# Nanobody replacements against YceD

The target was the large ribosomal RNA subunit accumulation protein YceD from Thioalkalivibrio, possibly a single domain of it.

Target sequence: MSRIPVSLDPWQPRARHLEFEGDLRAEELPRLRADALPGHPLRVHAQFQLERGALDEIRLSGTITGELWQTCQRCLQPMAWEFRLEPDAVLLPPEGTPAGMSEGDDFVALEADGLLRPAAWVEEEILLAWPLVPRHADCEPAAGAEFEEGEGAENPFAVLEQLKKGGPDRGGS

Starting nanobody, numbered sequentially along the chain: QVQLVESGGALVQPGGSLRLSCAASGFTVKDKIVRWYRQAPGKEREWVAGMSSSGTRTSYEDSVKGRFTISRDDARNTVYLQMNSLKPEDTAVYYCNVVGYGNYWGQGTQVTVSS

The two are predicted to dock like this:
């Protein structure tokens, strides 16, 4: 199993199966670094393989794991997002229709030079899975925080919660 | 000056179709991830669809697969959601989101599916 290259030509005729594994540094993941909460870990580990099929198609699959931090939208404190993604897609050559394509396959586009850039691909997969409204499963709303309550906007228990401890129950936006 | 503005929400009958648009200004959608979310009354905002920066990786929430299609037109700086075979459960405010070198949200457009 080889370390993750900066770029590779997936159509090289020497191998039917290529495997790569390693950690990706934040400098290789500029969009994630820009969007993650600064001052906290940004860790990404990727394992992936390229499999050449009988119709000369290349299938890219693997496991992407890691951690990045975001601000909880309910309590406004930092929270970790630990992720495990298992992408599985067919490489789309720059000038062709992928051979062996089946209905429902996902695709990964190569750059115009025909090269795969693994760090960019990994970053795309993480961004695609990025949570909409990060929040802890169990936390108290902060004053001024925007959050959703279920059907409890007119819930009598919301009034009782306001009476405990003296803090505001909900911040407006 | 940075904006995402959704449009195209309307009242439609079950089985109908709508196309939502999301126009960006003050930044470009090119090379960024685009996503659609929706929020039904009394529910949390939920993910509906996402598309990679190249447009070749798309994914959908199970209840909309085969009915909704996300797309983008980078030259017009616009994201779309084509919604077919609409059901009453699709009633929600729909939001577009663009992420990567920033995280941008629109204000939403109302879709109502009712007879």

Every structure here, and every gain, loss or tie, was computed rather than measured.

## Ser52 to His, Thr56 to Arg, Tyr101 to Asn

The first candidate combined Ser52 to His, Thr56 to Arg and Tyr101 to Asn, and ranked worse than the starting design, which remained the parent. Originally, Ser52 and Thr56 in CDR2 rested against the target's Glu124 and Ala109, respectively, and Tyr101 in CDR3 against its Arg31 and Ala34. The candidate could not be placed reliably, so contacts did not explain the loss.

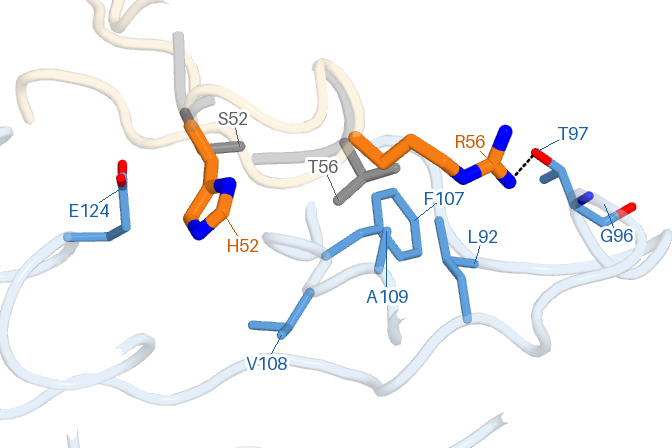
Thr56 to Arg and Ser52 to His near target Ala109 and Glu124, with old side chains gray, new ones orange and target residues blue. Each close-up shows one of several predicted models, with close polar atoms joined by dashes; only those that persist from model to model count as bonds in the text.

## Ile33 to Val, Gly100 to Gln

With Ile33 to Val and Gly100 to Gln, the nanobody ranked far better and became the parent. In CDR1, Val33 kept isoleucine's hydrophobic contact with the target's Leu127 and Leu128 but no longer reached Glu124. Gln100 only grazed target Asp35, to which the glycine backbone had hydrogen-bonded. The pose shifted: binder Tyr101 left target Arg31, while Ser52 and Ser54 gained hydrogen bonds to Glu124. The smaller valine may have let CDR2 settle against that helix, though neither replacement was tested alone.

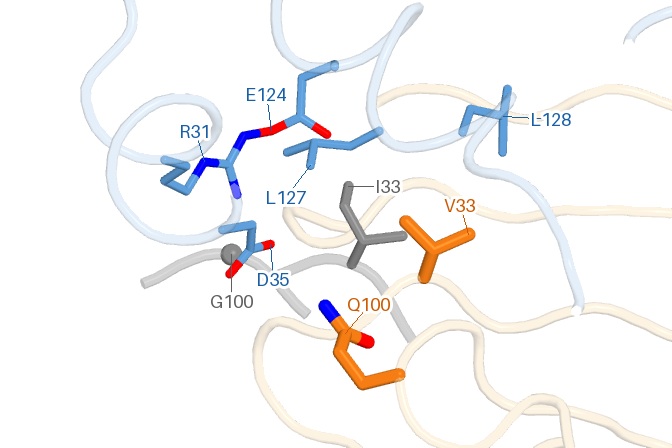
Ile33 to Val and Gly100 to Gln, with target Arg31, Asp35, Glu124, Leu127 and Leu128.

## Thr56 to Arg

Thr56 to Arg alone was predicted to bind more tightly and was carried forward. Arginine preserved threonine's backbone-to-backbone hydrogen bond with target Ala109, lay against Ala109 and Glu111, and formed a salt bridge with the latter. A long, positive side chain plausibly suited this acidic patch. As the pose adjusted, the backbone of binder Asp31 gained a hydrogen bond to target Arg31, and that of Ser53 lost its bond to Glu124.

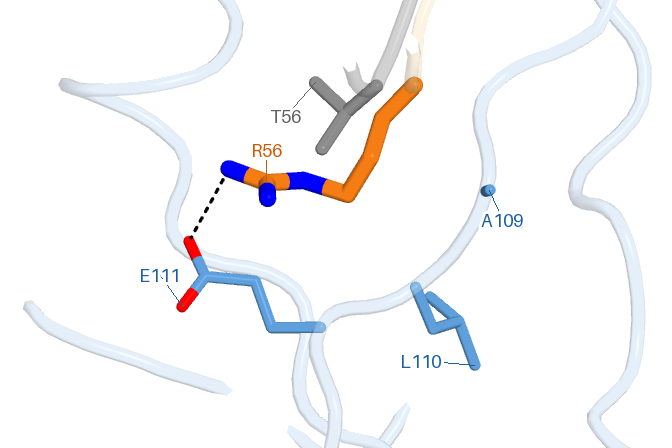
Thr56 to Arg beside target Ala109, Leu110 and Glu111.

## Lys32 to Tyr, Asn103 to Gln, Tyr104 to Leu

Combining Lys32 to Tyr, Asn103 to Gln and Tyr104 to Leu gave a worse-ranking candidate. Binder positions 32 and 104 had no consistent target contact before or after. Asn103, in CDR3, had hydrogen-bonded to the backbone of target Leu132, whereas the longer glutamine merely brushed that area, perhaps overshooting. Binder Thr58 and Tyr60 also lost contacts with the target's Gly104–Asp105 loop, although Lys65 moved against it.

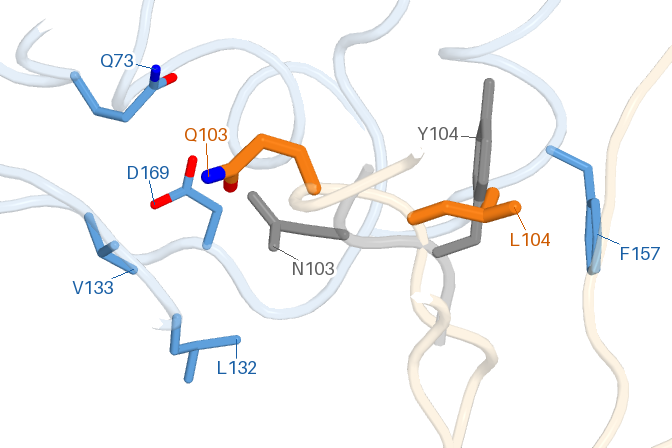
Asn103 to Gln and Tyr104 to Leu, with target Gln73, Leu132 and Val133.

## Arg57 to Met

Arg57 to Met left the nanobody less likely to bind, by the model. This CDR2 arginine had formed salt bridges with the target's Asp106 and Glu125. Methionine lay among target Val108, Trp121, Glu124, Glu125 and Leu128, but that broader packing apparently did not make up for the lost polar interactions.

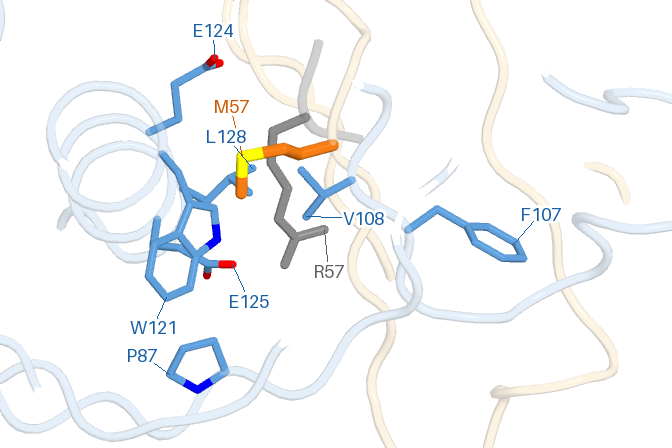
Arg57 to Met among target Val108, Trp121, Glu124, Glu125 and Leu128.

## Val33 to Leu, Arg56 to Tyr

Val33 to Leu with Arg56 to Tyr ranked far worse. No dependable pose emerged. Leucine might have crowded the target's Leu127 and Leu128, where valine had fitted, and tyrosine could not supply arginine's salt bridge to Glu111, but their effects could not be separated.

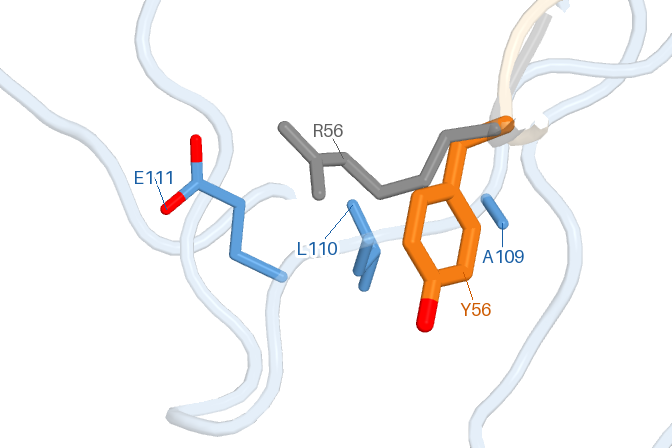
Arg56 to Tyr, laid onto the parent's pose, beside target Ala109 and Glu111.

## Ser53 to Gly, Arg57 to Pro, Ser59 to Thr

A candidate carrying Ser53 to Gly, Arg57 to Pro and Ser59 to Thr was predicted to bind much more weakly. In the parent, Ser53 hydrogen-bonded to target Arg31 and Ser59 to target Asp106. Glycine removed a hydroxyl, while proline removed the charge at 57 and constrained the backbone. Either could have unsettled CDR2, but the pose was too uncertain to tell.

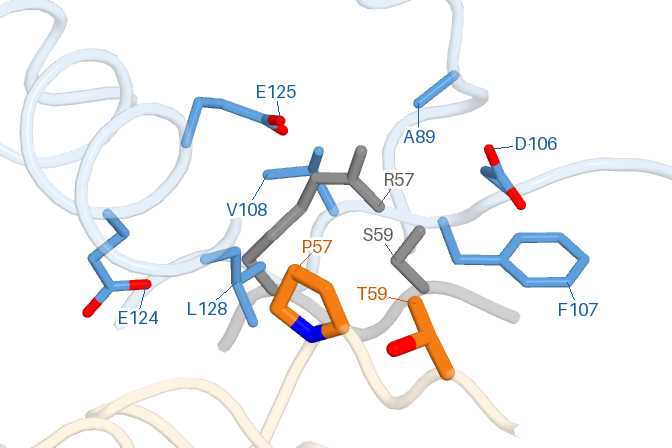
Arg57 to Pro and Ser59 to Thr, with target Asp106, Phe107 and Glu125.

## Ser59 to Leu, Asn103 to Thr

The pairing of Ser59 to Leu and Asn103 to Thr ranked far below the parent. Leu59 still touched target Asp106 but could not hydrogen-bond to it as serine had, and binder Arg57 lost its salt bridge to the same aspartate. Thr103 lost asparagine's bond to the target's Leu132 backbone and found no lasting substitute. Losing polar anchors in both loops probably outweighed a new contact between binder Ser52 and target Leu128.

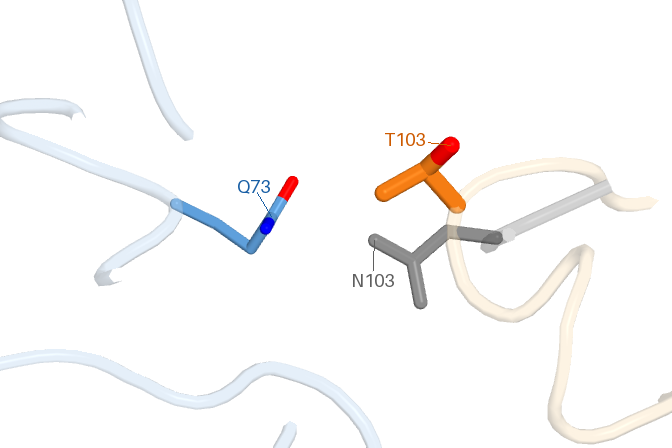
Asn103 to Thr near target Gln73, with the old binder laid onto the new pose.

## Ser52 to Leu, Ser53 to Tyr, Thr58 to Lys

Ser52 to Leu, Ser53 to Tyr and Thr58 to Lys together made binding far less likely, by the model. The parent's serines had hydrogen-bonded to target Glu124 and Arg31, respectively, and Thr58 to the backbone of target Asp105 and Phe107. Bulkier residues may have disrupted these short-range bonds, although no trustworthy pose was available to show it.

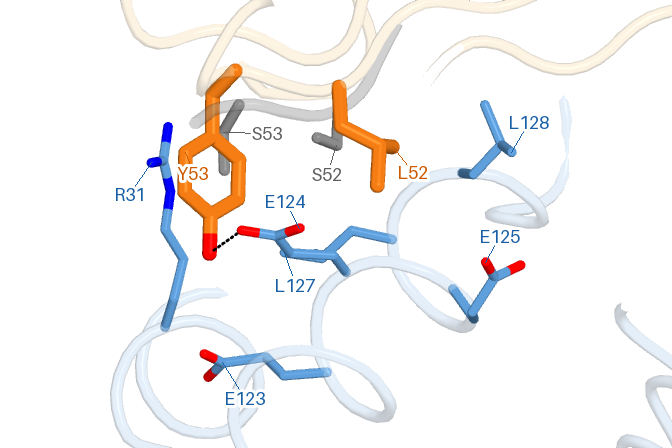
Ser52 to Leu and Ser53 to Tyr, with target Arg31, Glu124 and Leu128.

## Asp31 to Gly, Arg56 to Tyr, Asn103 to Ser

The candidate with Asp31 to Gly, Arg56 to Tyr and Asn103 to Ser also ranked much worse. It altered a contact in each CDR, where the old residues had engaged target Arg31, Glu111 and the Leu132 backbone, respectively. Its placement was uncertain, and no single replacement could be blamed.

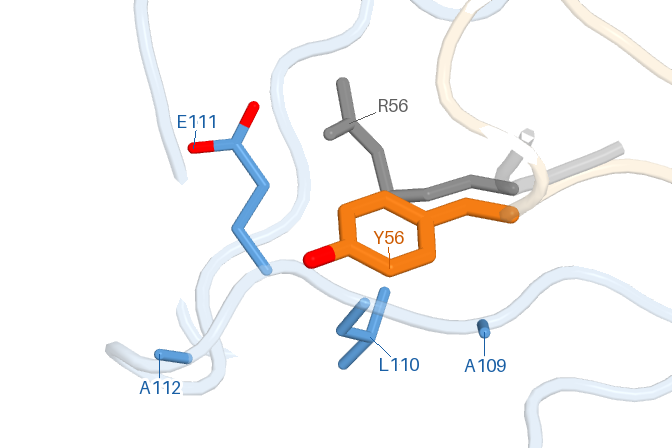
Arg56 to Tyr, with target Ala109, Leu110, Glu111 and Ala112.

## Ser52 to His

On its own, Ser52 to His was predicted to bind far more weakly. Serine had sat against target Glu124 and hydrogen-bonded to it, whereas the histidine candidate found no convincing pose. With this parent's neighboring side chains, there may have been no comfortable place for the ring.

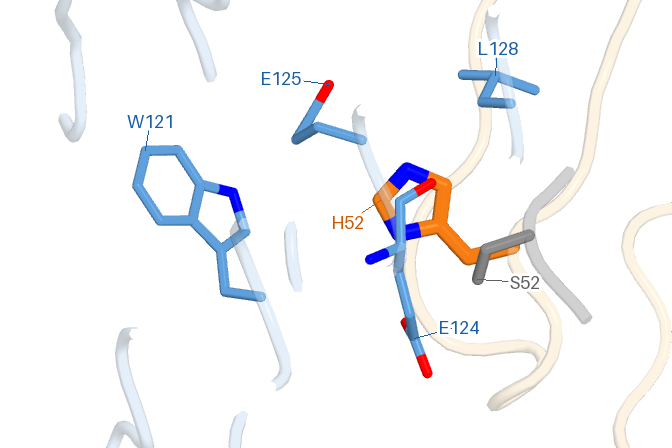
Ser52 to His near target Trp121, Glu124, Glu125 and Leu128.

## Lys32 to Tyr, Arg57 to Thr

Lys32 to Tyr with Arg57 to Thr ranked about level with the parent, which was retained. Position 32 again had no stable contact. Thr57 gave up arginine's salt bridges but hydrogen-bonded to target Glu124 and nestled against Leu128. Elsewhere, binder Ser54 and Thr58 each lost a hydrogen bond. Unlike methionine, threonine offered a hydroxyl, which may have helped offset the missing charge.

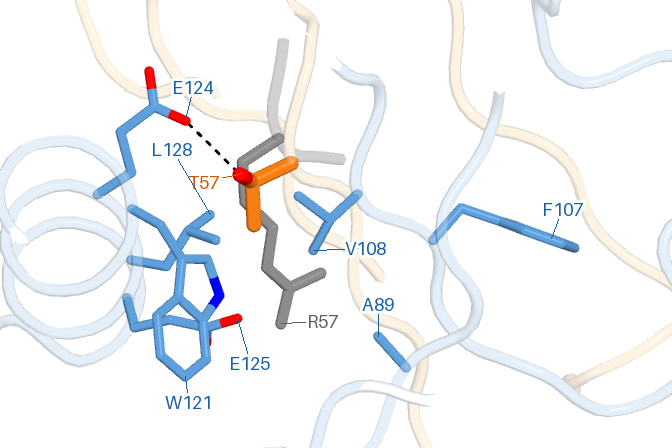
Arg57 to Thr, with target Glu124, Glu125 and Leu128.

## Ser52 to Tyr

Replacing Ser52 with Tyr produced a far worse ranking. The ring lay against target Glu124 and Leu128, but serine's hydrogen bond to Glu124 disappeared. So did binder Ser54's bonds to that glutamate and binder Asp31's bond to target Arg31. Tyrosine seemed to gain packing at the expense of the surrounding polar network.

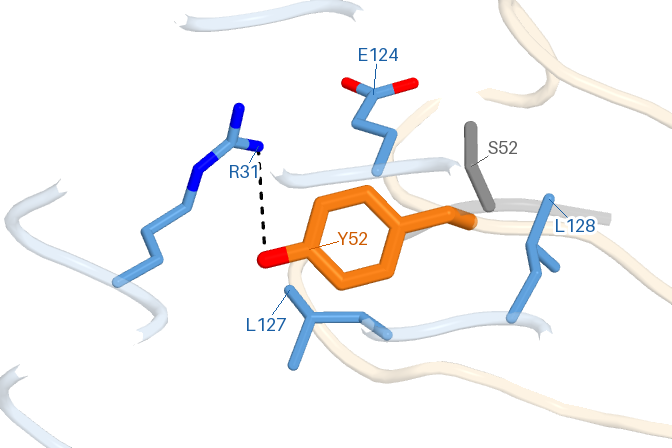
Ser52 to Tyr, with target Arg31, Glu124, Leu127 and Leu128.

## Asp31 to Tyr, Ser52 to Asp, Ser53 to Asn

Predicted binding was much weaker after Asp31 to Tyr, Ser52 to Asp and Ser53 to Asn. Binder Asp31 and Ser53 had both hydrogen-bonded to target Arg31, and Ser52 to Glu124. An aspartate facing that glutamate would be expected to repel it, though without a reliable pose this remained conjecture.

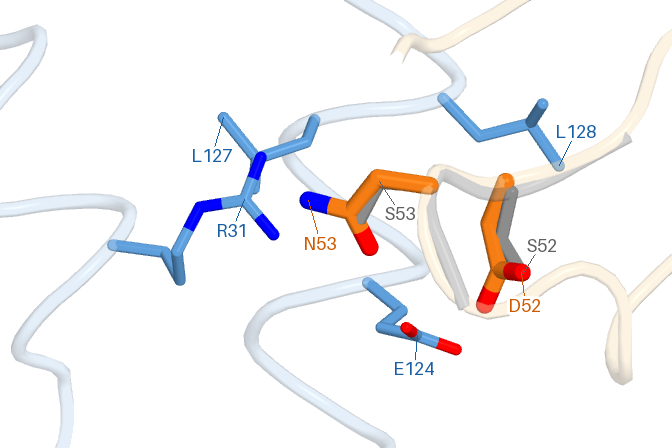
Ser53 to Asn and Ser52 to Asp, laid onto the parent's pose, near target Arg31 and Glu124.

## Arg56 to Phe

The single replacement Arg56 to Phe ranked far worse. Arginine had lain along target Ala109 and paired with Glu111, while the phenylalanine candidate could not be positioned with confidence. Together with the tyrosine candidates, this suggested that a rigid, uncharged ring was a poor substitute for a flexible cation here.

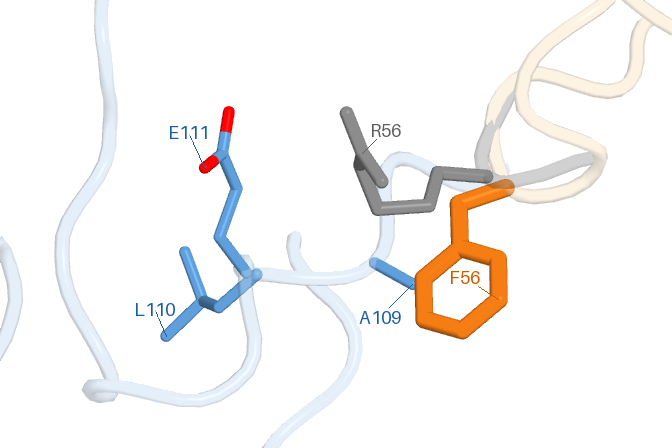
Arg56 to Phe, laid onto the parent's pose, beside target Ala109 and Glu111.

## Gly50 to Asp, Ser54 to His, Arg57 to Phe

By the model, Gly50 to Asp, Ser54 to His and Arg57 to Phe made a much less likely binder. Gly50 had just reached target Leu128, Ser54 had hydrogen-bonded to Glu124, and Arg57 had paired with Asp106 and Glu125. A carboxylate beside a leucine and the loss of a positive charge both looked unfavorable, but the unresolved pose left the cause open.

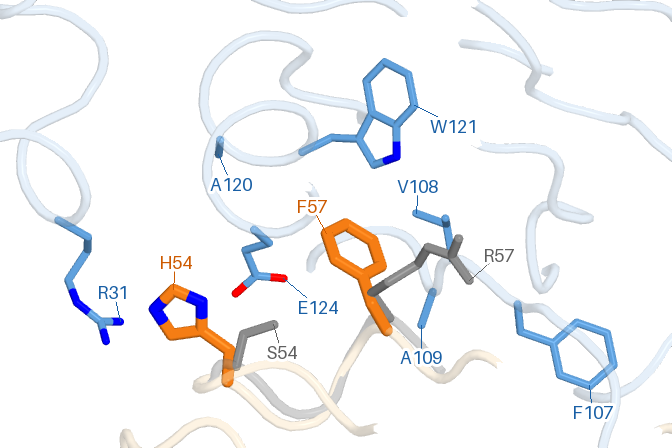
Arg57 to Phe and Ser54 to His, laid onto the parent's pose, with target Val108, Trp121 and Glu124.

## Asp31 to Ile

Asp31 to Ile alone ranked far below the parent. The aspartate's backbone had hydrogen-bonded to target Arg31, whereas isoleucine held no persistent contact. The pose moved, and binder Thr58 and Tyr60 lost contacts with the target's Gly104–Asp105 loop. Aspartate's charge may have helped orient CDR1 near the arginine, but a lost backbone bond did not by itself explain so large a drop.

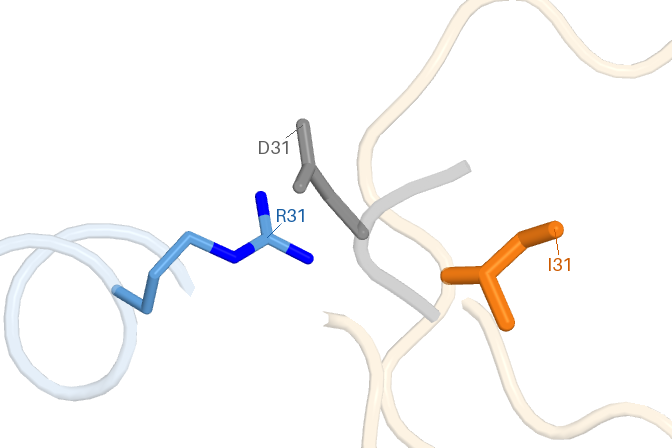
Asp31 to Ile near target Arg31, with the old binder laid onto the new pose.

## Ser52 to His, Arg57 to Thr, Tyr101 to Asn

Together, Ser52 to His, Arg57 to Thr and Tyr101 to Asn were predicted to bind more tightly, and all were kept. His52 lay against target Glu124 and Glu125, hydrogen-bonding to Glu125 where serine had bonded to Glu124. Thr57 traded arginine's salt bridges for contact with target Val108 and a hydrogen bond to the Ala109 backbone. Asn101 bonded through its backbone to target Asp35, whereas tyrosine had had no steady partner.

In the shifted pose, binder Ser53 took over from Ser54 in bonding to Glu124, and binder Arg35 settled against Leu128, while Arg56 lost its backbone bond to Ala109. Histidine had ranked worse whenever Arg57 was present, so shortening that residue may have freed room near Glu125. Asn101's share was not isolated.

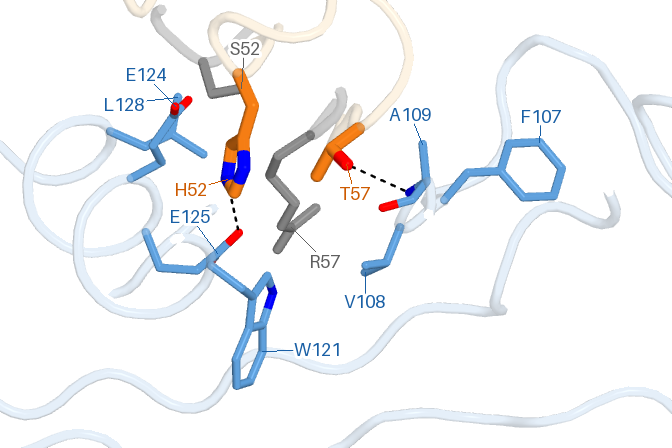
Arg57 to Thr and Ser52 to His, with target Val108, Ala109, Glu124 and Glu125.

## What this target wants from a binder

That last candidate was the best overall and ranked far better than the start, with a confidently predicted interface. It carried the new residues Val33, His52, Arg56, Thr57, Gln100 and Asn101.

Final sequence: QVQLVESGGALVQPGGSLRLSCAASGFTVKDKVVRWYRQAPGKEREWVAGMHSSGRTTSYEDSVKGRFTISRDDARNTVYLQMNSLKPEDTAVYYCNVVQNGNYWGQGTQVTVSS

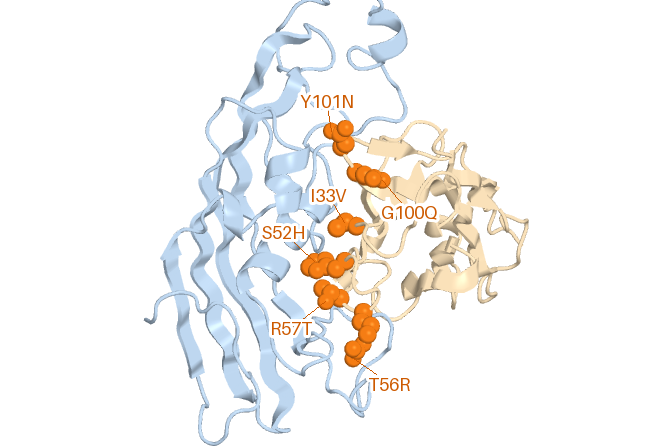
The final complex, with the target pale blue, the binder pale orange and side chains that differ from the start as orange spheres.

The predictions favored compact hydrophobic packing from binder Val33 against the target's Leu127 and Leu128, with hydrogen-bond donors, His52 and Ser53, facing Glu125 and Glu124 on the same helix. Along the target's acidic loop, they favored small hydroxyl-bearing residues, Thr57 and Thr58, bonding to exposed backbone, supported by framework Tyr60 and a salt bridge from Lys65 to Asp106. Arginine was preferred at 56, though it finally lay against target Leu92 and Ala109 without the Glu111 salt bridge.

At the target's Trp130–Leu132 loop, binder Arg35 and Asn103 bonded to backbone, while Val99 covered Trp130 and the aromatic Tyr37 and Trp105 met Leu132.

The predictions disfavored Phe at binder position 56, Tyr at 52, Met at 57 and Ile at 31, as well as every combination that replaced Asn103. Extra packing did not appear to repay lost polar bonds, and His52 was favored only alongside Thr57 and Asn101, so these are best considered as a set.